Mutating a Minibinder Against Shikimate Kinase

The target is shikimate kinase from Bizionia, an enzyme that phosphorylates shikimate on the way to the aromatic amino acids. The site combines helices near the two ends of its chain with neighboring loops.

The target sequence is: MNIILLGYMTSGKSIIGQKLSQILEKPFQDLDDYIEIKENMSISDIFKTRGEIYFRKIESKHLSSFLQQKDVVMSLGGGTPCYGNNMALIKQQPDALSVYLNVSVAELGNRLFLNKASRPLVSHLVSQEEVTEFVGKHIFERLNFYNQANISVNGNKTPDEIVESIILKLV

The starting binder, of 82 residues, is: SSKKFNTKFLRIYKSIVDKIREDPSYYEEVIEFLKREVKKVKKENDPVDKLRYRTIKLKALQVAEDEGFKERIRELLEELES

In silico complex, binder last:
């Protein structure tokens, strides 16, 4: 069985995925890392040199091959479910559980503000209030995709509590 | 067991849940198994195993209806949380 983590940037998909990997004795893999290996190029450089339309095309292609793996804990990019037919493809996977890490807008805004210098979408914003407002609008556009996950868990809890919440849904 | 639950932890987790749901005649078998595992986990003091058995406790309390059995589960697994 695959476990597929989705959620907004800074929701903790990698932290939760790595912890699940340890407990469940399954490998952890991140889609963005997988794409960069397959393209031999960073996602940032793919955007700069080929643009977003091209990136979303190769993302969908690589997502298709990525999802063919068995018994893996997977994390997706924050935008991955929201483009093309990607969410439909995720939902079609046999023997998989998709999980939305639902972190509040306020908490995501705080996390993103603390790291805004490394985040081009928000690096120009001055205050935490501005970052939180951006996050709220951006998530509003994405919620219809995230809410299609098989389950949603409260991402404001501790990592251990989040992982427990996911495992409790397996049976 | 299902191919979905094909790792050591997942096989144990699924088996315990199925036994609790199926018939109270399995309760003593579950308790005896958990006694052995609590002893091992305490000796090894592995935080990953502690979380695994905390999760098993939470699920057992969720699916079991018998209060006597639930009380035995609580007592047995409190040792790992101290």
């Amino acid at each position: 069985m695959n476990i597929i983590l989705l959620g907004y940037m800074t929701s903790g998909k990698s932290i939760i995925g790595q912890k699940l990997s340890q407990i469940l004795e399954k490998p952890f893999q991140d889609l963005d890392d997988y794409i960069e290996i397959k393209e031999n190029m960073s996602i940032s450089d793919i955007f700069k040199t080929r643009g977003e339309i091209y990136f979303r095309k190769i993302e969908s292609k690589h997502l298709s091959s990525f999802l063919q793996q068995k018994d893996v804990v997977m994390s997706l990019g924050g935008g991955t479910p929201c483009y093309g037919n990607n969410m439909a493809l995720i939902k079609q996977q046999p023997d998989a559980l998709s999980v939305y890490l639902n972190v509040s807008v306020a908490e995501l805004g705080n996390r993103l503000f603390l790291n805004k210098a490394s985040r081009p979408l928000v690096s120009h914003l001055v205050s935490q209030e501005e970052v939180t407002e951006f996050v709220g609008k951006h998530i509003f556009e994405r919620l219809n995709f995230y809410n299609q996950a098989n389950i949603s868990v409260n991402g404001n809890k501790t990592p251990d509590e989040i992982v427990e919440s996911i495992i409790l849904k397996l049976v | 067991s299902s191919k979905k639950f094909n790792t050591k932890f997942l096989r144990i987790y699924k088996s315990i849940v199925d036994k609790i749901r199926e018939d109270p005649s399995y309760y003593e078998e579950v308790i005896e198994f958990l006694k052995r595992e609590v002893k091992k986990v305490k000796k090894e003091n592995d935080p990953v195993d502690k979380l695994r058995y905390r999760t098993i406790k939470l699920k057992a309390l969720q699916v079991a209806e018998d209060e006597g059995f639930k009380e035995r589960i609580r007592e047995l697994l409190e040792e790992l949380e101290s």

The target presents nonpolar side chains at Ile23, Leu24, Ile167, Leu168, Leu170 and Val171, along with acidic ones such as Glu25, Asp160 and Glu164. The binder meets them with its N-terminal loop and its first and third helices. All structures and binding effects here are computed predictions rather than measurements. Each variant is made from the best design so far and compared with it.

The first variant changes Lys4 to Arg in the binder's N-terminal loop, where the lysine rests against target Met1. When this mutation is modeled, the complex is stabilized, and Arg4 is carried forward. The arginine keeps that contact and adds a salt bridge to target Asp95, probably because its long side chain and broad charged tip reach the carboxylate more easily.

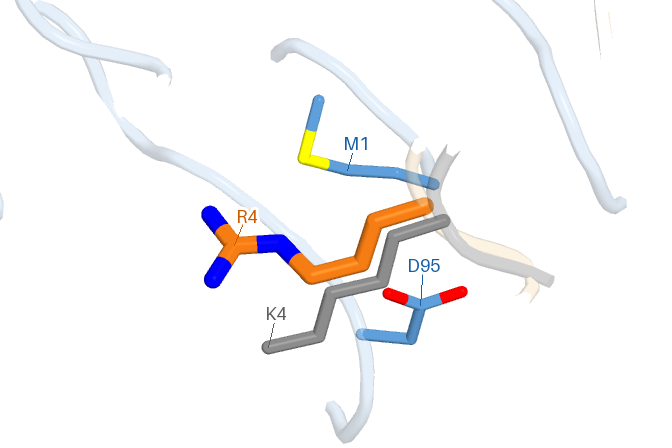
Binder Lys4 (gray) to Arg (orange) is shown with target Met1 and Asp95 (blue). Here and below, any dashes link polar atoms that lie close in one sampled model; a bond that most other predictions lack is treated as absent in the text.

In the binder's third helix, Leu51 to Phe replaces a residue lying against target Ile23, Asp160 and Glu164. The calculation suggests much poorer binding, so Leu51 stays. The variant cannot be placed reliably on the target. A rigid aromatic ring may not fit the space that leucine occupies.

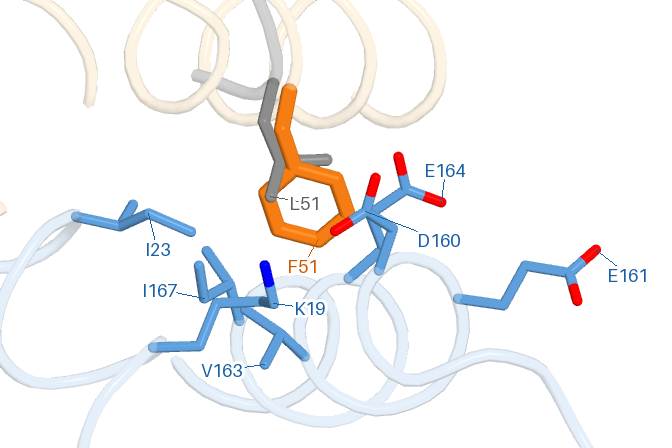
Leu51 to Phe is overlaid on the earlier pose, near target Ile23, Asp160 and Glu164.

One turn earlier, Val48 to Phe enlarges a side chain touching target Gln22 and Ile23. This mutation is predicted to be highly detrimental to binding and is dropped. The phenylalanine contacts Gln22 but loses Ile23, suggesting that it is too bulky to settle where valine does.

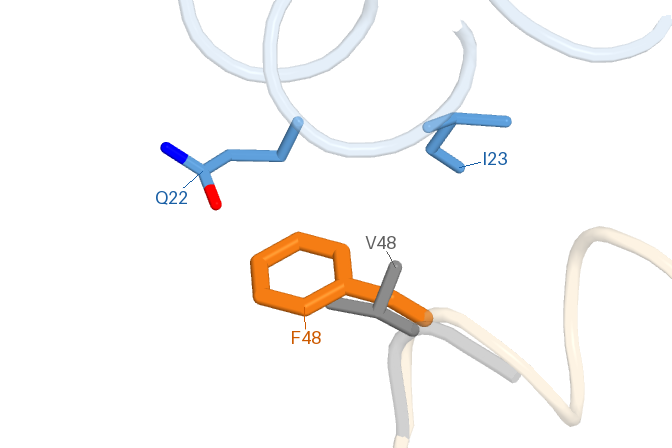
Val48 to Phe is shown with target Gln22 and Ile23.

Asn6 to His alters a binder loop residue that hydrogen bonds to target Asp71. The predicted outcome is a loss of affinity, and Asn6 is retained. Histidine still touches the aspartate but forms no hydrogen bond, perhaps because its ring cannot position a donor as the amide does.

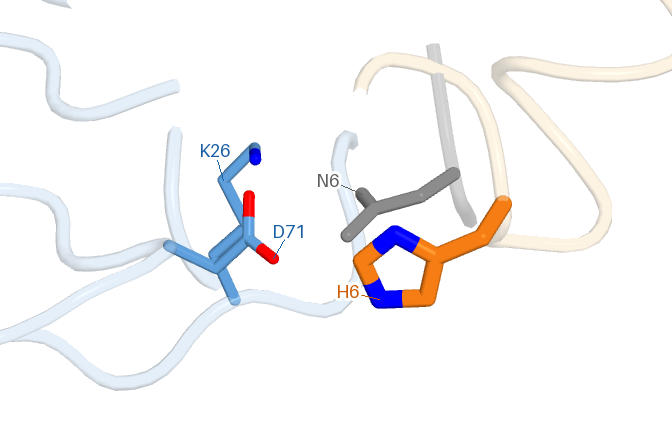
Asn6 to His is shown with target Lys26 and Asp71.

Lys14 to Arg falls in the binder's first helix, where the lysine only grazes target Val171. With this mutation, the binder is expected to bind far less avidly, so Lys14 remains. Arginine settles against Val171, but contacts shift elsewhere. Binder Phe5 trades target Val171 for Met1, and binder Arg52 gains a salt bridge to target Glu25. Hydrogen bonds from binder Asn6 to target Asp71 and from the binder's Lys8 backbone to Glu25 disappear, and these losses may outweigh the gains.

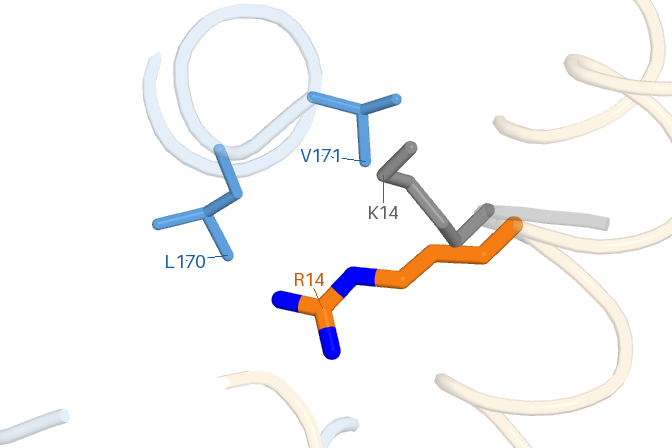
Lys14 to Arg is shown with target Leu170 and Val171.

In the same helix, Phe9 to Asn replaces a residue that nestles among target Ile23, Leu24 and Ile167 while its backbone hydrogen bonds to target Glu25. The modeled complex is greatly destabilized, and the mutation is discarded. No dependable arrangement of the two proteins emerges. A small polar amide probably cannot cover this nonpolar patch as the ring does.

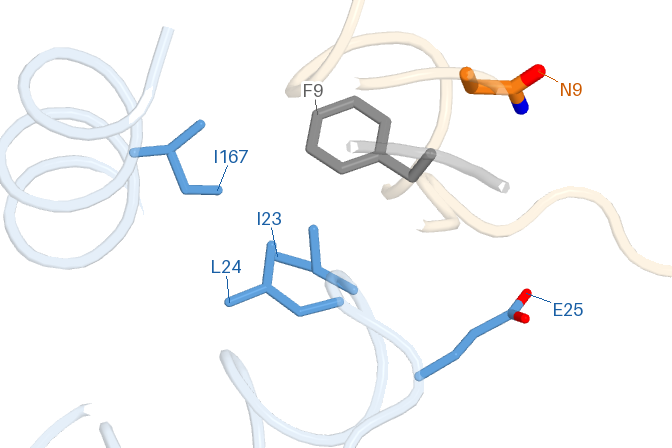
Phe9 to Asn is shown with target Ile23, Leu24, Glu25 and Ile167.

Leu51 to Glu returns to the binder leucine beside target Ile23, Asp160 and Glu164. The prediction points to much poorer binding, and leucine is kept. The variant's position is uncertain, but its carboxylate would likely be repelled by the two target acids. Taken with the phenylalanine result, this suggests a need for an uncharged side chain of moderate size.

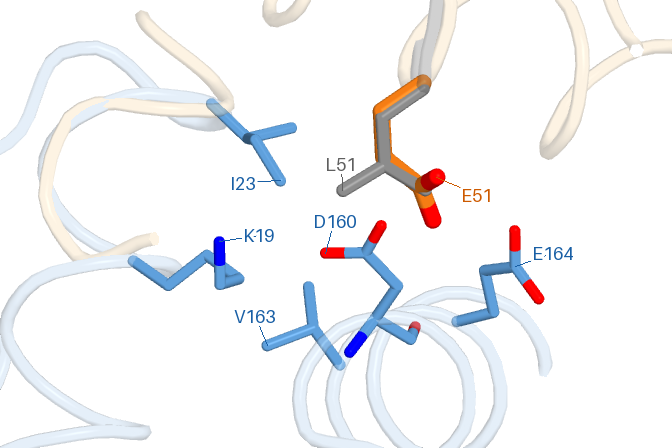
Leu51 to Glu is overlaid on the earlier pose, near target Ile23, Asp160 and Glu164.

Thr55 to Ile changes a residue of the binder's third helix that currently touches target Glu164 and Ile167. The mutation is predicted to be beneficial for binding, and Ile55 joins Arg4 in the best design so far. Its partners are unchanged, so the contacts alone do not explain the gain. Plausibly, isoleucine keeps threonine's branched shape while offering more hydrocarbon surface to target Ile167.

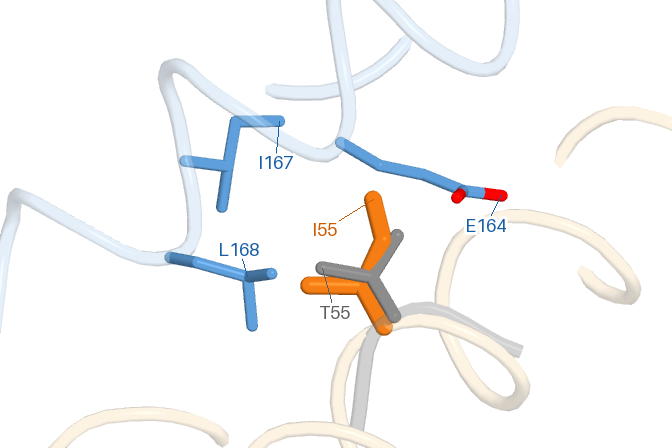
Thr55 to Ile is shown with target Glu164, Ile167 and Leu168.

Ile55 to Lys then replaces that isoleucine where it meets target Glu164 and Ile167. The computed result is a large loss of affinity, so Ile55 stays. No convincing bound structure is found. Although lysine could in principle pair with the glutamate, burying its charge beside Ile167 is probably costly. The order of isoleucine, threonine and lysine fits a preference for nonpolar character.

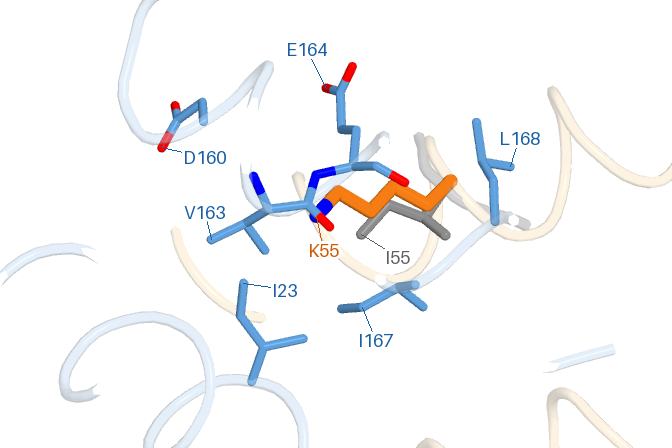
Ile55 to Lys is overlaid on the earlier pose, near target Ile23, Glu164 and Ile167.

In the binder's first helix, Leu10 to Phe changes a contact with target Leu24. This variant is expected to hold the target far less tightly and is set aside. The ring still meets Leu24, but binder Phe5 loses target Leu170, and binder Asn6 and Thr7 lose their hydrogen bonds to target Asp71 and the Leu24 backbone, respectively. The added bulk seems to displace the neighboring loop.

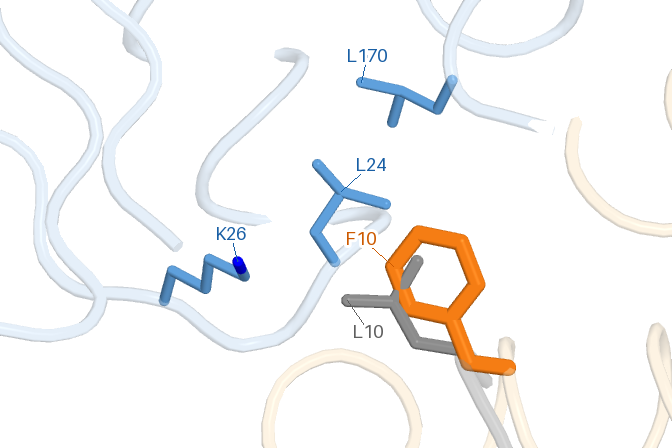
Leu10 to Phe is shown with target Leu24, Lys26 and Leu170.

Phe9 to Gln revisits the binder ring that covers target Ile23, Leu24 and Ile167. When it is modeled, the complex is strongly destabilized, and Phe9 is retained. The binder again has no trustworthy placement. Glutamine is longer than asparagine, but neither amide appears to replace a broad hydrophobic surface.

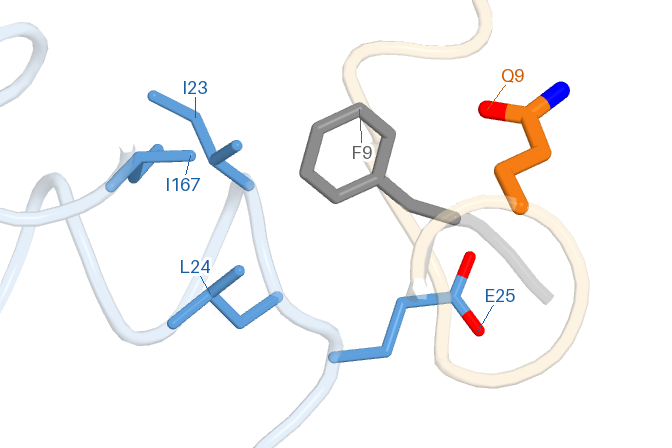
Phe9 to Gln is shown with target Ile23, Leu24, Glu25 and Ile167.

Farther along that helix, Arg21 to Trp replaces a residue that just brushes target Val171. The calculation suggests essentially unchanged binding, so Arg21 stays. Tryptophan makes fuller contact with the valine, but packing at the rim of the interface may contribute little.

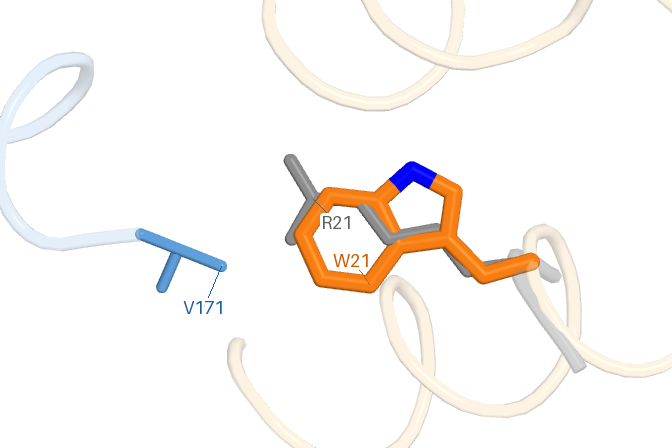
Arg21 to Trp is shown with target Val171.

Leu58 to Gln alters a residue of the binder's third helix that leans on target Glu164. It is predicted to be very harmful to binding and is not kept. Glutamine contacts target Leu168 instead. Leucine may shield the hydrocarbon part of the glutamate, whereas the new contact sets a polar residue against a nonpolar one.

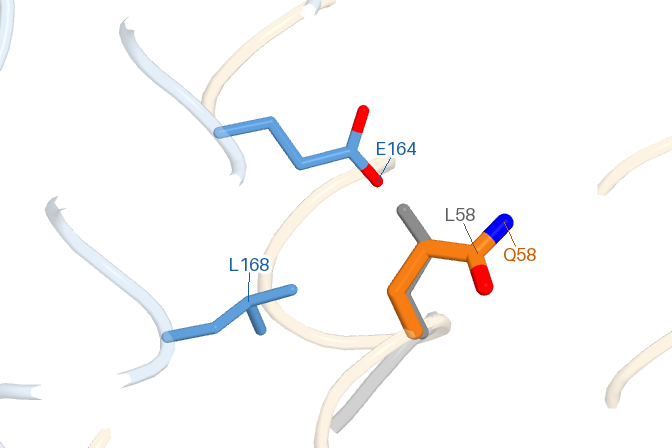
Leu58 to Gln is shown with target Glu164 and Leu168.

In the binder's N-terminal loop, Lys3 to Pro replaces a residue in marginal contact with target Met1 and Asp71. The predicted outcome is no appreciable change in affinity, and Lys3 remains. Proline makes no persistent contact with the target, and the lysine apparently has little to lose.

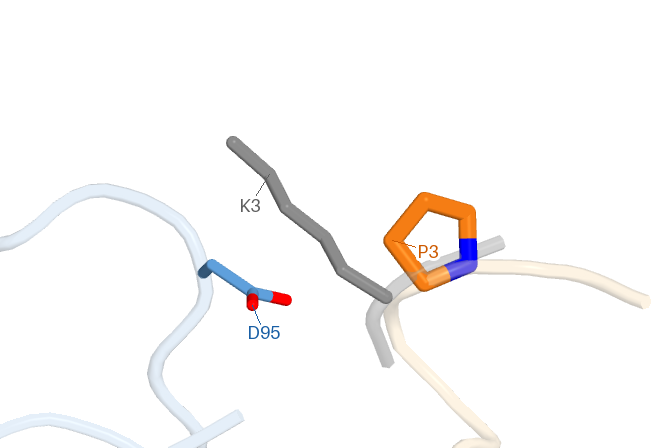
Lys3 to Pro is shown with target Asp95.

Leu10 to Val shortens the binder side chain lying against target Leu24. With valine, the binder is expected to bind much less avidly, so Leu10 stays. Valine scarcely reaches Leu24, binder Arg4 loses target Met1 and Asp95, and binder Phe5 loses target Leu170. A new salt bridge from binder Arg52 to target Glu25 and a contact from binder Leu58 to target Leu168 apparently do not compensate. Since larger and smaller replacements both disturb the loop, leucine may set its spacing from the target.

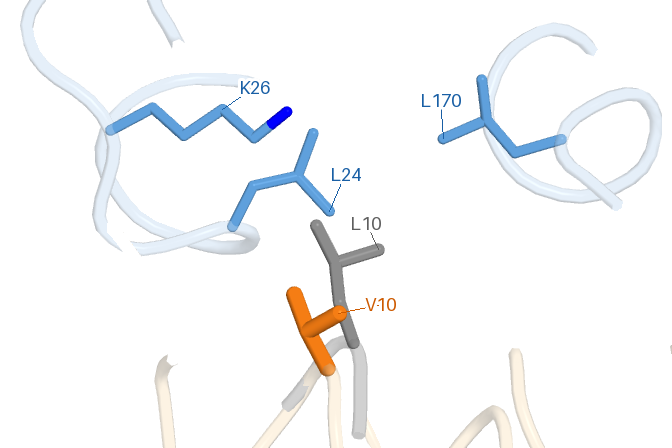
Leu10 to Val is shown with target Leu24, Lys26 and Leu170.

Phe9 to Asn now recurs in the binder carrying Ile55, where the ring still touches target Ile23, Leu24 and Ile167. The modeled complex is again greatly destabilized, and Phe9 is kept. No reliable binding mode appears, suggesting that Ile55 cannot make up for the missing ring.

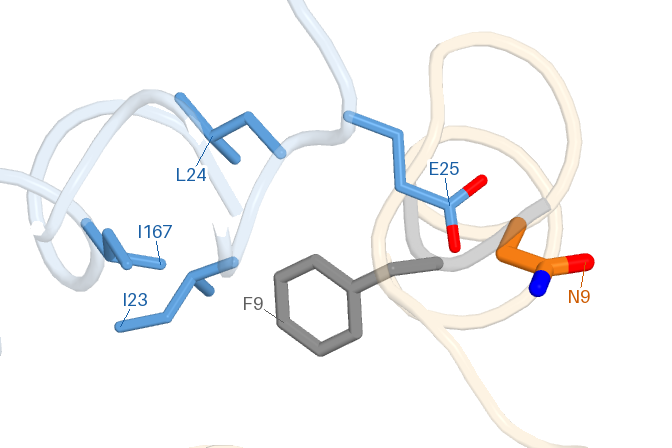
Phe9 to Asn is shown with target Ile23, Leu24, Glu25 and Ile167.

Lys43 to Arg lies in the binder's second helix, where the lysine has no lasting contact with the target. The prediction indicates about the same binding, and the mutation is not adopted. Arginine also stays clear of the target and preserves the charge, which probably explains the result.

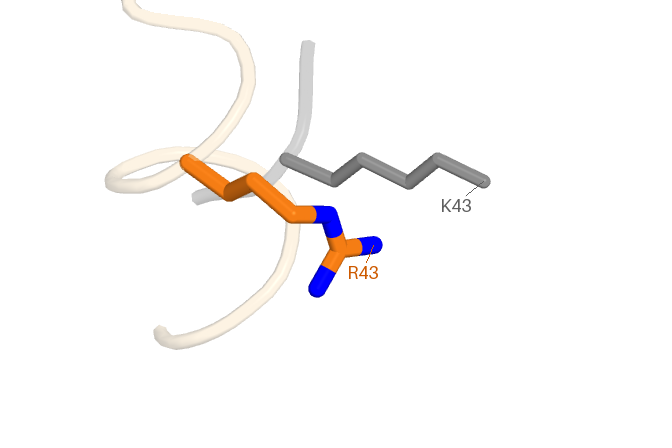
Lys43 to Arg is shown with no target residue close enough to draw.

In the binder's third helix, Arg52 to Gln replaces a residue that lies along target Ile23 and hydrogen bonds to the backbone of target Gln22 and Ile23. The mutation is predicted to be strongly detrimental to binding, so Arg52 remains. The variant's placement is unresolved. Glutamine can donate hydrogen bonds, but likely lacks the reach to engage both backbone groups.

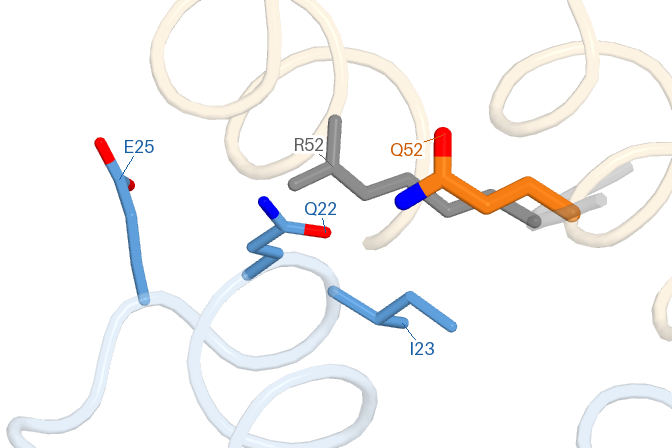
Arg52 to Gln is shown with target Gln22, Ile23 and Glu25.

The best design overall carries Lys4 to Arg and Thr55 to Ile. Its interface is modeled with confidence, and it is predicted to bind far better than the starting binder.

Its sequence is: SSKRFNTKFLRIYKSIVDKIREDPSYYEEVIEFLKREVKKVKKENDPVDKLRYRIIKLKALQVAEDEGFKERIRELLEELES

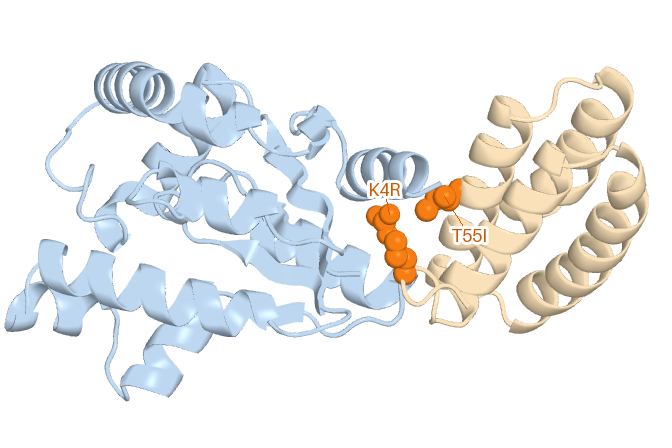
The final complex shows the target in pale blue and the binder in pale orange, with binder Arg4 and Ile55 as orange spheres.

Against this target, the predictions favor a closely fitted nonpolar center. Binder Phe9 covers target Ile23, Leu24 and Ile167, supported by the binder's aliphatic Leu10, Val48, Leu51, Ile55 and Leu58. Around that center, they favor polar binder side chains of suitable reach: Arg4 for target Asp95, Asn6 for target Asp71, and Arg52 for the target backbone. Binder Phe5, Tyr13, Arg54 and Lys59 also make contacts but are untested, while the replacements tried at binder positions 3, 21 and 43 matter little.

In the binder, the predictions argue against amides at positions 9, 52 and 58, an acid at 51, lysine at 55, and phenylalanine at 10, 48 or 51. They also favor keeping the N-terminal loop seated, since even conservative mutations such as Leu10 to Val and Lys14 to Arg can disturb its contacts.